The target is an ester cyclase from Lewinellaceae.

Target sequence: MKSLFILSALFAALSFSTLQAQEKDAGKIVTHYFAWVDAGNLDAVGELLTDDFTVSAPFSPSVTINKMGWKGVGESFKTAFPDMHHEIVDWFASGNKVAVRGVFTGTNTGSMMGNPPSNNKSEVPLTAIFELDGKGKIRSLDIKFDMKNFEAQLMAAPDAGKTNN

Starting minibinder sequence: MSEFERKMLIVALVTSNAEEAKANPEPIKKVTIDGEEYDIRIIEAEDDDGELRPYALVRVDGKRYVAKLNDEGIVLDVLPLPPEG

In silico complex, binder last:
Amino acid sequence: MKSLFILSALFAALSFSTLQAQEKDAGKIVTHYFAWVDAGNLDAVGELLTDDFTVSAPFSPSVTINKMGWKGVGESFKTAFPDMHHEIVDWFASGNKVAVRGVFTGTNTGSMMGNPPSNNKSEVPLTAIFELDGKGKIRSLDIKFDMKNFEAQLMAAPDAGKTNN
Amino acid sequence: MSEFERKMLIVALVTSNAEEAKANPEPIKKVTIDGEEYDIRIIEAEDDDGELRPYALVRVDGKRYVAKLNDEGIVLDVLPLPPEG
């Protein structure tokens, strides 16, 4: 009984330490991902993604976007919002999944897909589910945010800030 | 689908297919998404300085767009085109 209890307690302690290390590594991965996205360092972002990476986003609900396509979206966002930032409000990991609750902020001071800057600020709550490959890379991302709200913030009439004649 | 949403989707689709398009000079795909058909074709055209550069012609839902690419196939701009006529 005593020896079996010691072995069970040791196994539980080792399992707990492994879960803590796994969660810390998952947190570092998603933190690095958003930091490099915000910096516009698409090569660093790409190094975090598997070759078969896929993403689902609100503008592509039934279309799987590949790694190169997502880098293109990231380039467009960074050009349009040079000051963009993804604040991680909270996150948790379970198995190979990491769930993130966050907020995107940015000011549209750059051109966006051929449209001139609106100079409007955006603050957009988001959720994201990352699937990790177990080797420190991201295999897939499912990101959700209110696309209509984001578009409304981006396209707000100049009168929201000021109007000069 | 709003014009903004469509442009975002075009950025993703063109960039995702740019490598295949460079390897195949004919129109590369009709891609069906939620019952809408996308027709993507990479062309070469002169820019303002007279240099030939890759552009993507995209047709979707009766609307046409041109997307300007860099040498890596990343979309730099998406501009709507007038209706055919």
């Amino acid at each position: 009984m005593k020896s079996l209890f010691i072995l069970s307690a040791l196994f539980a302690a080792l399992s707990f330490s492994t879960l803590q290390a796994q969660e810390k590594d998952a947190g570092k991965i998603v933190t690095h991902y958003f930091a490099w996205v915000d910096a516009g360092n698409l090569d660093a972002v790409g190094e975090l993604l598997t070759d078969d990476f896929t993403v689902s986003a609100p503008f592509s609900p039934s279309v799987t976007i590949n790694k190169m396509g997502w880098k293109g979206v990231g380039e467009s966002f960074k050009t349009a919002f040079p000051d963009m930032h993804h604040e991680i409000v909270d996150w948790f990991a379970s198995g190979n999944k990491v769930a993130v609750r966050g907020v995107f902020t940015g000011t549209n001071t750059g051109s966006m897909m051929g449209n001139p800057p609106s100079n409007n600020k955006s603050e957009v709550p988001l959720t994201a589910i990352f699937e990790l490959d177990g080797k420190g890379k991201i295999r897939s991302l499912d990101i959700k945010f209110d696309m209509k709200n984001f578009e409304a913030q981006l396209m707000a009439a100049p009168d929201a800030g000021k109007t000069n004649n | 689908m709003s014009e903004f949403e469509r442009k975002m989707l075009i950025v993703a689709l063109v960039t995702s297919n740019a490598e295949e398009a460079k390897a195949n000079p004919e129109p590369i795909k009709k891609v069906t998404i939620d019952g809408e058909e996308y027709d993507i074709r990479i062309i070469e055209a002169e820019d303002d300085d007279g240099e030939l550069r890759p552009y993507a012609l995209v047709r979707v839902d009766g609307k046409r767009y041109v997307a300007k690419l860099n040498d890596e196939g990343i979309v730099l701009d998406v501009l709507p085109l007038p209706p055919e006529g």

Every structure described here is a computed model of the target with its binder, and every binding outcome is a prediction drawn from those models rather than a measurement.

## Round 1: Ser16Gln

Ser16Gln, in the binder's helix 1, gives a large predicted gain over the starting design. Serine hydrogen-bonds to target Asn66 through both its side chain and its backbone. Glutamine instead bonds to the backbone of Asn66 and rests against target Asn66 and Met68. Its longer side chain probably suits this spot because it supplies a polar tip and a packing surface together. This variant becomes the current lead.

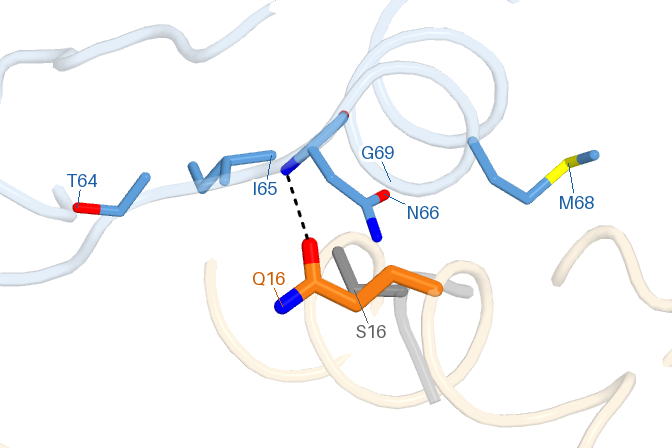
Ser16Gln, with the old side chain in gray, the new one in orange, and target residues including Asn66 and Met68 in blue. These views use one predicted model apiece and draw its polar contacts as dashes; some don't hold up in repeat predictions, and the text doesn't count them.

## Round 2: Gln16Phe

With Gln16Phe, predicted affinity decreases sharply from that of the current lead. The model cannot place the phenylalanine reliably, so its contacts are unknown. A phenyl ring has no way to reproduce glutamine's hydrogen bond to the backbone of target Asn66, which may contribute to the loss. Gln16 stays.

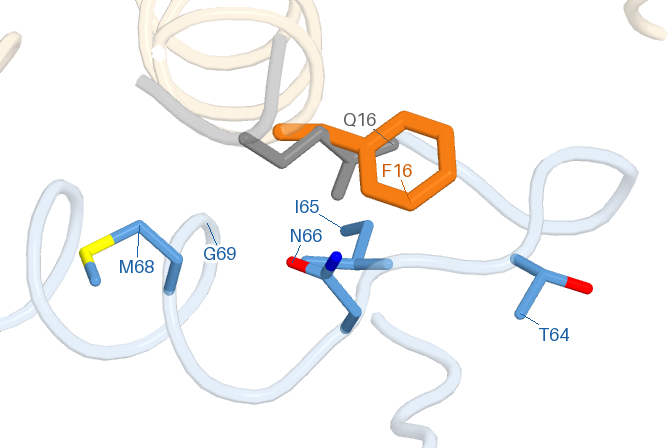
Gln16Phe beside target Thr64, Asn66 and Met68.

## Round 3: Gln16Ala

Gln16Ala is predicted to be strongly deleterious. Alanine only grazes target Asn66, Met68 and Gly69, giving up both the hydrogen bond and the close fit of glutamine. A methyl group is probably too short to engage this surface, and the mutation is dropped.

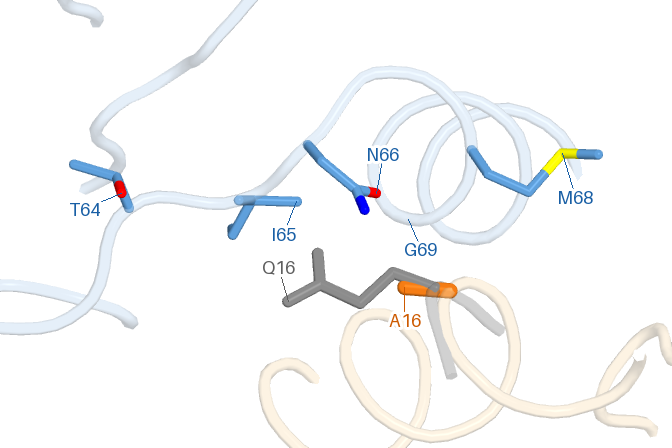
Gln16Ala with target Asn66, Met68 and Gly69.

## Round 4: Leu9Ala

Leu9Ala, also in helix 1, is predicted to be neutral. In the current lead, leucine makes only glancing contact with target Phe59, Ser60 and Val63, and alanine just brushes Phe59. The leucine seems to contribute little here, so shortening it costs little. The current lead keeps Leu9.

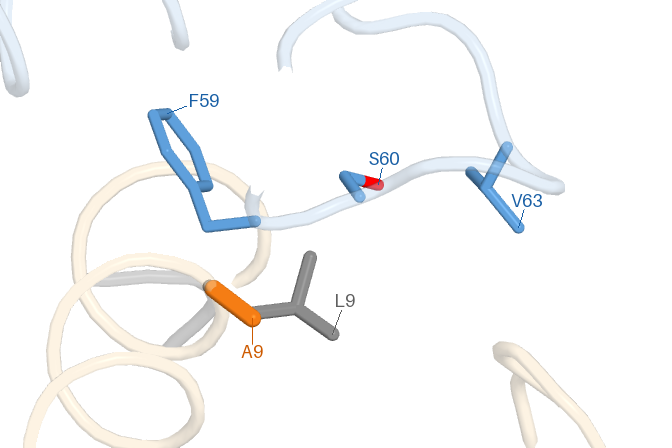
Leu9Ala near target Phe59, Ser60 and Val63.

## Round 5: Leu79Glu

Predicted affinity increases with Leu79Glu, in the binder's strand 5. Leucine hardly reaches target Gly114 and glutamate has no stable partner on the target, so direct contacts do not explain the result. Elsewhere, binder Gln16 adds a hydrogen bond to the backbone of target Thr64, and binder Leu9 and Thr32 settle against target Val63, while some other contacts lapse. The benefit may be indirect. The current lead is now Ser16Gln/Leu79Glu.

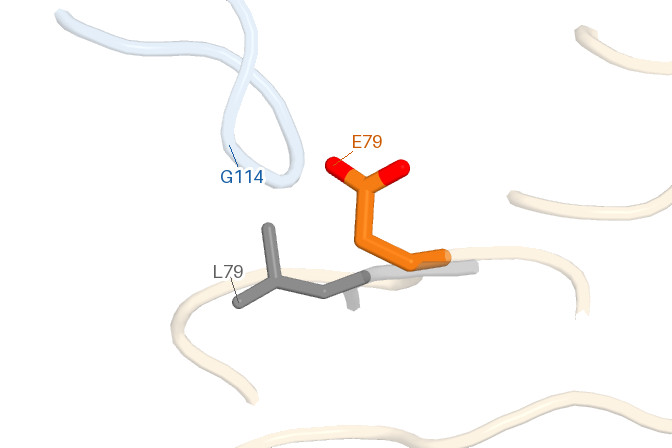
Leu79Glu shown with target Gly114.

## Round 6: Asp77Leu

Asp77Leu, in the same strand, is predicted to be harmful. Aspartate lies against target Gly114, whereas leucine only skims Met113 and Gly114. Binder Leu9 also leaves target Ser60 and Val63, and binder Gln16 loses its bond to target Thr64. The added hydrophobic surface apparently finds no good fit on this target loop, and Asp77 is retained.

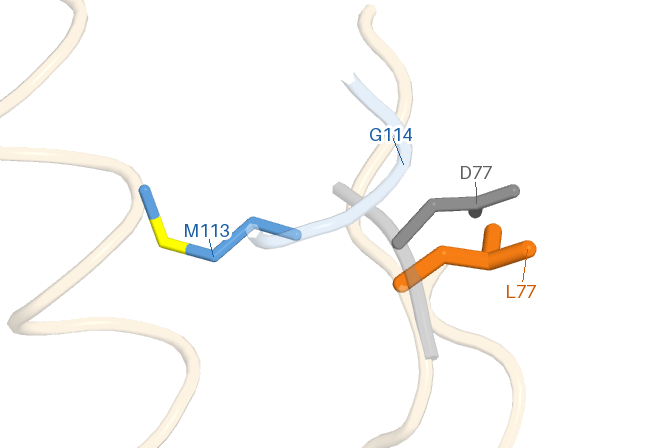
Asp77Leu next to target Met113 and Gly114.

## Round 7: Gln16Trp

A large predicted loss follows from Gln16Trp. Tryptophan still leans on target Asn66, but it gives up glutamine's contact with Met68 and its hydrogen bonds to the Thr64 and Asn66 backbone. Neighboring binder Thr15 also loses target Met68. The rigid indole probably cannot put a hydrogen-bonding group where the flexible glutamine does. The current lead is unchanged.

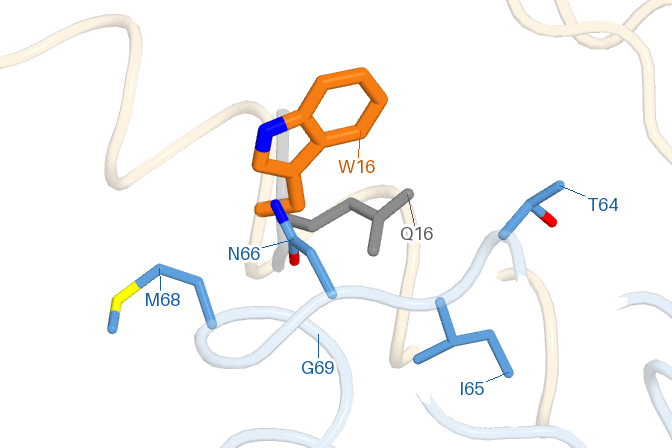
Gln16Trp alongside target Thr64, Asn66 and Met68.

## Round 8: Asp77Asn

Asp77Asn decreases predicted affinity. The side chain keeps roughly its shape but loses its charge, and its contact moves from target Gly114 to Met113. Farther away, binder Gln16 loses its bond to target Thr64, and the backbone pairing of binder Ile33 with target Ser62 disappears. These distant changes may matter, as the local shift offers no clear explanation. The mutation is not kept.

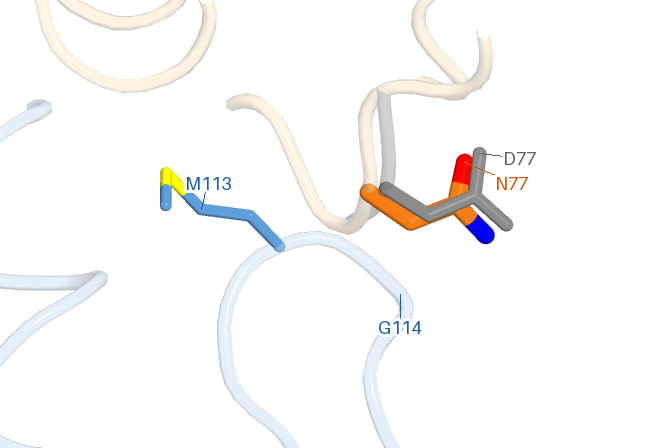
Asp77Asn with target Met113 and Gly114.

## Round 9: Asp34Pro

Asp34Pro, in a binder loop, is predicted to be deleterious. Aspartate sits against target Ser62, while proline makes no lasting contact with the target. Proline also restricts the backbone and lacks an amide hydrogen, so it may make it harder for this loop to lie along the target. Asp34 stays.

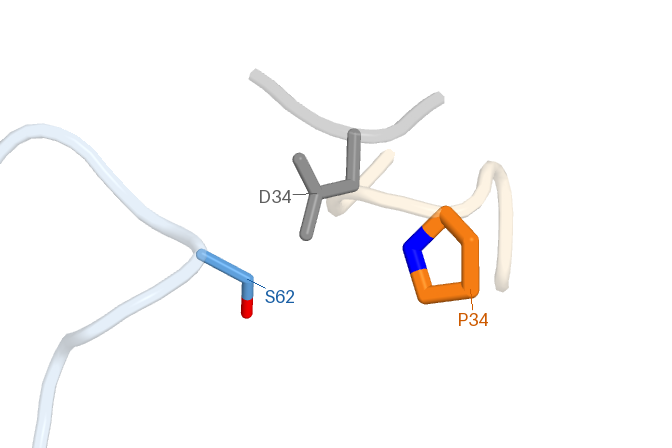
Asp34Pro near target Ser62.

## Round 10: Phe4Asn

Phe4Asn, near the start of helix 1, brings a predicted loss. Phenylalanine nestles among target Met112, Met113, Met147, Phe150, Glu151 and Leu154, a mostly nonpolar patch formed by a loop and a helix. Asparagine trades all of this for a hydrogen bond to target Asn115, which probably cannot make up for the hydrophobic surface left uncovered. Phe4 is retained.

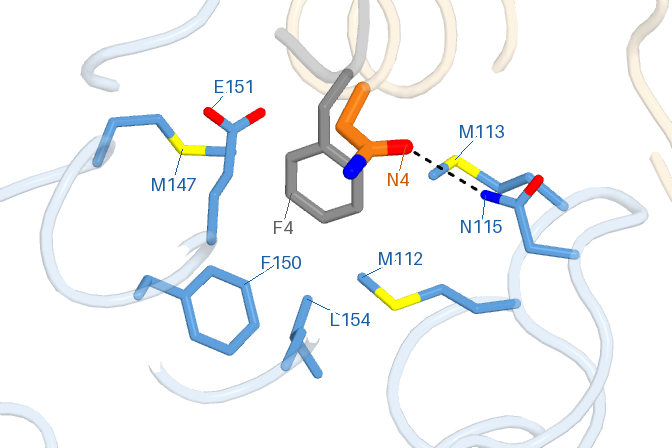
Phe4Asn among target residues including Met112, Asn115, Phe150 and Leu154.

## Round 11: Ile33Ser

Ile33Ser, in the binder loop after strand 1, is predicted to be beneficial. Isoleucine pairs backbone to backbone with target Ser62 and touches Ser62 and Val63. Serine gives up Val63 but preserves the rest, and its hydroxyl adds a hydrogen bond to the Ser62 backbone. A small polar group likely suits this accessible stretch of target backbone better than a branched hydrocarbon. Binder Lys7 also gains a bond to target Asn115. The current lead becomes Ser16Gln/Ile33Ser/Leu79Glu.

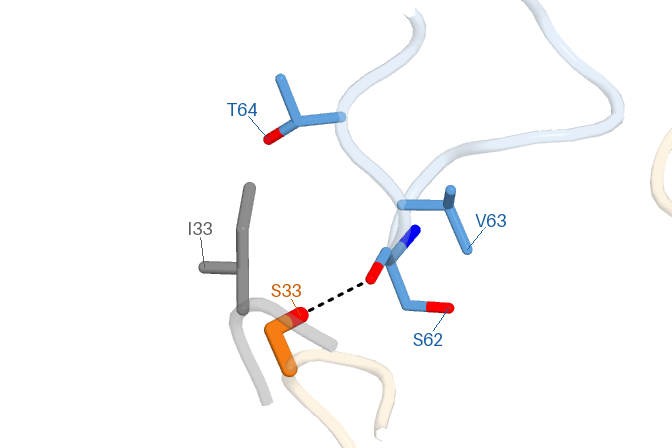
Ile33Ser beside target Ser62, Val63 and Thr64.

## Round 12: Phe4Tyr

Phe4Tyr leaves predicted affinity about where it is. Tyrosine holds on to target Met112, Glu151, Leu154 and Met155 but loses Met113, Met147 and Phe150, while binder Lys7 gains a hydrogen bond to the backbone of target Met113. The ring seems to cover enough of the nonpolar patch despite its added hydroxyl. The current lead keeps Phe4.

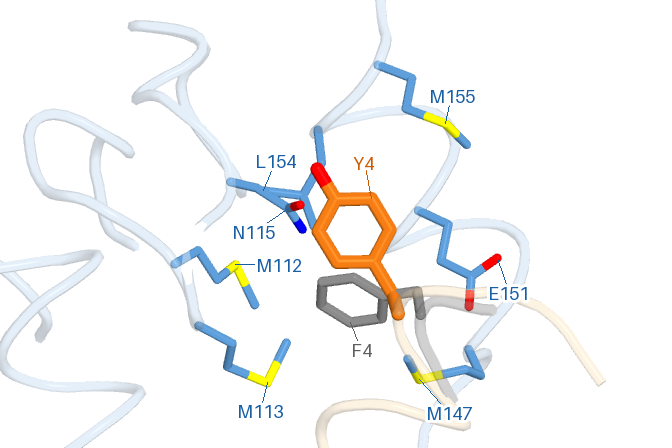
Phe4Tyr with target residues including Met112, Glu151, Leu154 and Met155.

## Round 13: Phe4Met

Phe4Met is predicted to be harmless, though it offers no gain. Methionine retains phenylalanine's contacts with target Met112, Met147, Phe150, Glu151 and Leu154, missing Met113 and Met155. Together with the tyrosine and asparagine variants, this suggests that the position needs a large, mostly nonpolar side chain and that a ring is optional. Phe4 remains.

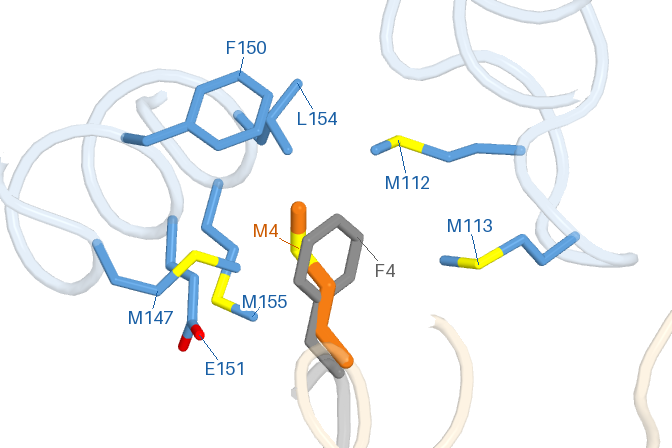
Phe4Met amid target residues including Met112, Met147, Phe150 and Leu154.

## Round 14: Leu13Ala

Leu13Ala, in helix 1, results in a predicted loss. Leucine covers target Val63, whereas alanine has no consistent target contact. The contacts of binder Lys7 with target Asn115 and of binder Ala12 with target Gly69 also lapse. Leucine's length is probably needed to reach the valine and shield it from water, and Leu13 is kept.

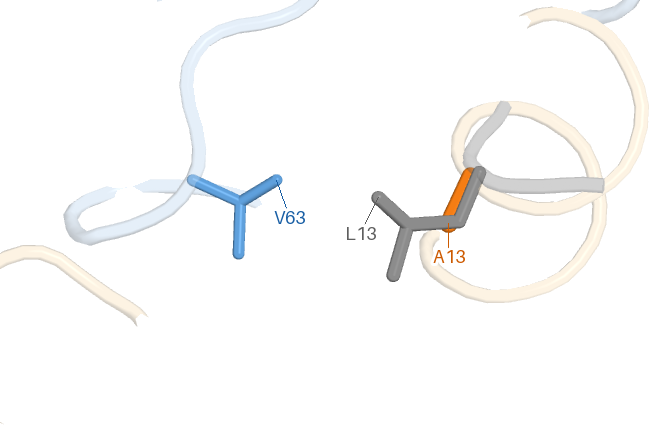
Leu13Ala shown with target Val63.

## Round 15: Asp77Glu

Predicted affinity is essentially unchanged by Asp77Glu. Glutamate keeps the negative charge and the contact with target Gly114, and it also reaches Met113, while binder Lys7 loses its bond to target Asn115. There appears to be room for the extra methylene but no net benefit from it. The current lead stands.

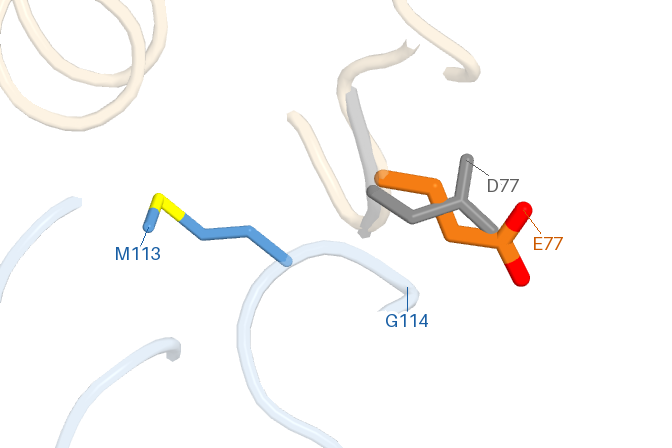
Asp77Glu beside target Met113 and Gly114.

## Round 16: Leu9Phe

Leu9Phe is predicted to be very harmful. Phenylalanine meets the same target residues as leucine, Ser60 and Val63, so its own contacts do not explain the drop. Along helix 1, however, binder Glu5, Lys7 and Met8 lose contact with target Phe59, Asn115 and Val73, respectively. Since alanine is tolerated here, one plausible reading is that the ring is too bulky and disturbs how the helix sits. Leu9 stays.

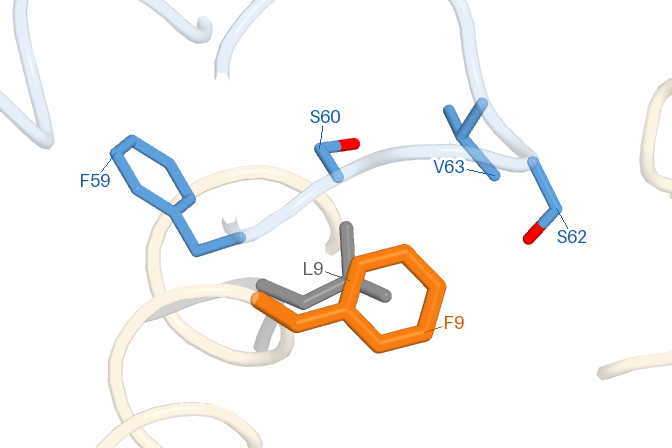
Leu9Phe near target Phe59, Ser60, Ser62 and Val63.

## Round 17: Asp77Thr

Asp77Thr is predicted to be neutral. Threonine keeps aspartate's contact with target Gly114 and adds Met113, much as glutamate does, so a negative charge does not seem essential. Polarity alone is not the answer either, given the predicted loss with asparagine, and the contacts yield no simple rule for this position. The current lead retains Asp77.

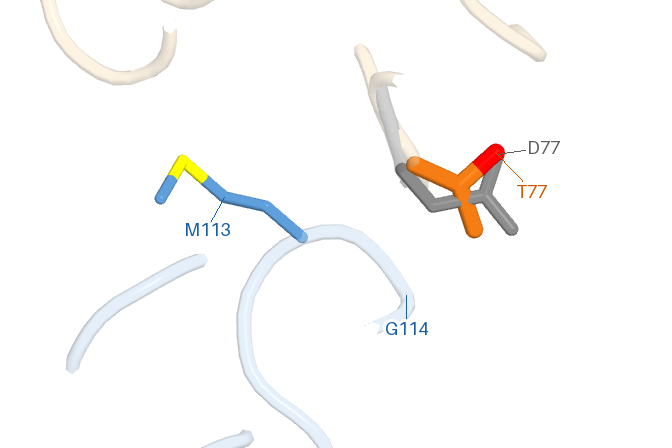
Asp77Thr alongside target Met113 and Gly114.

## Round 18: Gln16Ser

Gln16Ser, which restores the starting residue, causes a large predicted loss. Serine hydrogen-bonds to target Asn66 but lacks glutamine's bond to Thr64 and its packing against Asn66 and Met68. Binder Thr15 also shifts from target Gly72 to Gly69. Hydrogen bonding alone thus appears insufficient without glutamine's reach, and Gln16 is kept.

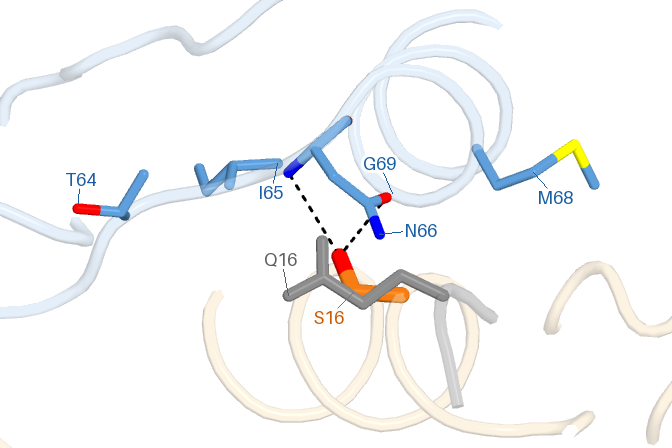
Gln16Ser with target Thr64, Asn66 and Met68.

## The final design

The best design in the series is Ser16Gln/Ile33Ser/Leu79Glu, from round 11. It shows a large predicted gain over the start, and its interface is modeled with confidence.

Final sequence: MSEFERKMLIVALVTQNAEEAKANPEPIKKVTSDGEEYDIRIIEAEDDDGELRPYALVRVDGKRYVAKLNDEGIVLDVEPLPPEG

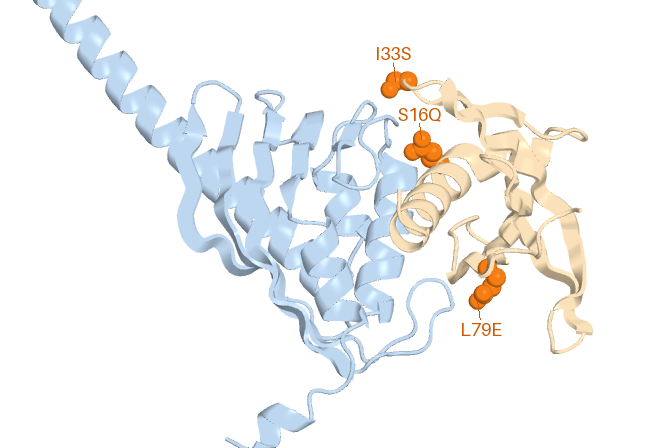
The whole final complex, with the target in pale blue, the binder in pale orange and the side chains that differ from the start as orange spheres.

## What this target wants from a binder

The predictions favor a helix that presents a nonpolar face with a polar anchor at one end. Binder position 4 needs a large hydrophobic side chain for the methionine-rich patch around target Met112, Met147 and Leu154: phenylalanine, tyrosine and methionine fare about equally. Binder Met8, Val11, Ala12 and Thr15 continue that face in the model, although they are not varied. Leucine is favored over alanine at position 13, where it covers target Val63, while position 9 accepts either.

The sharpest preference is for glutamine at binder position 16, where it bonds to the backbone of target Thr64 and Asn66 and lies against Met68. In the binder loop that runs along target Ser62, the predictions favor a hydrogen-bonding serine at 33 and aspartate at 34. On strand 5, position 77 accepts aspartate, glutamate or threonine, and glutamate is favored over leucine at 79 without a direct contact to explain it.

The predictions argue most strongly against short or aromatic side chains at binder position 16 and a bulky ring at 9. They also disfavor a small polar residue such as asparagine at 4, alanine at 13, proline at 34, and leucine or asparagine at 77.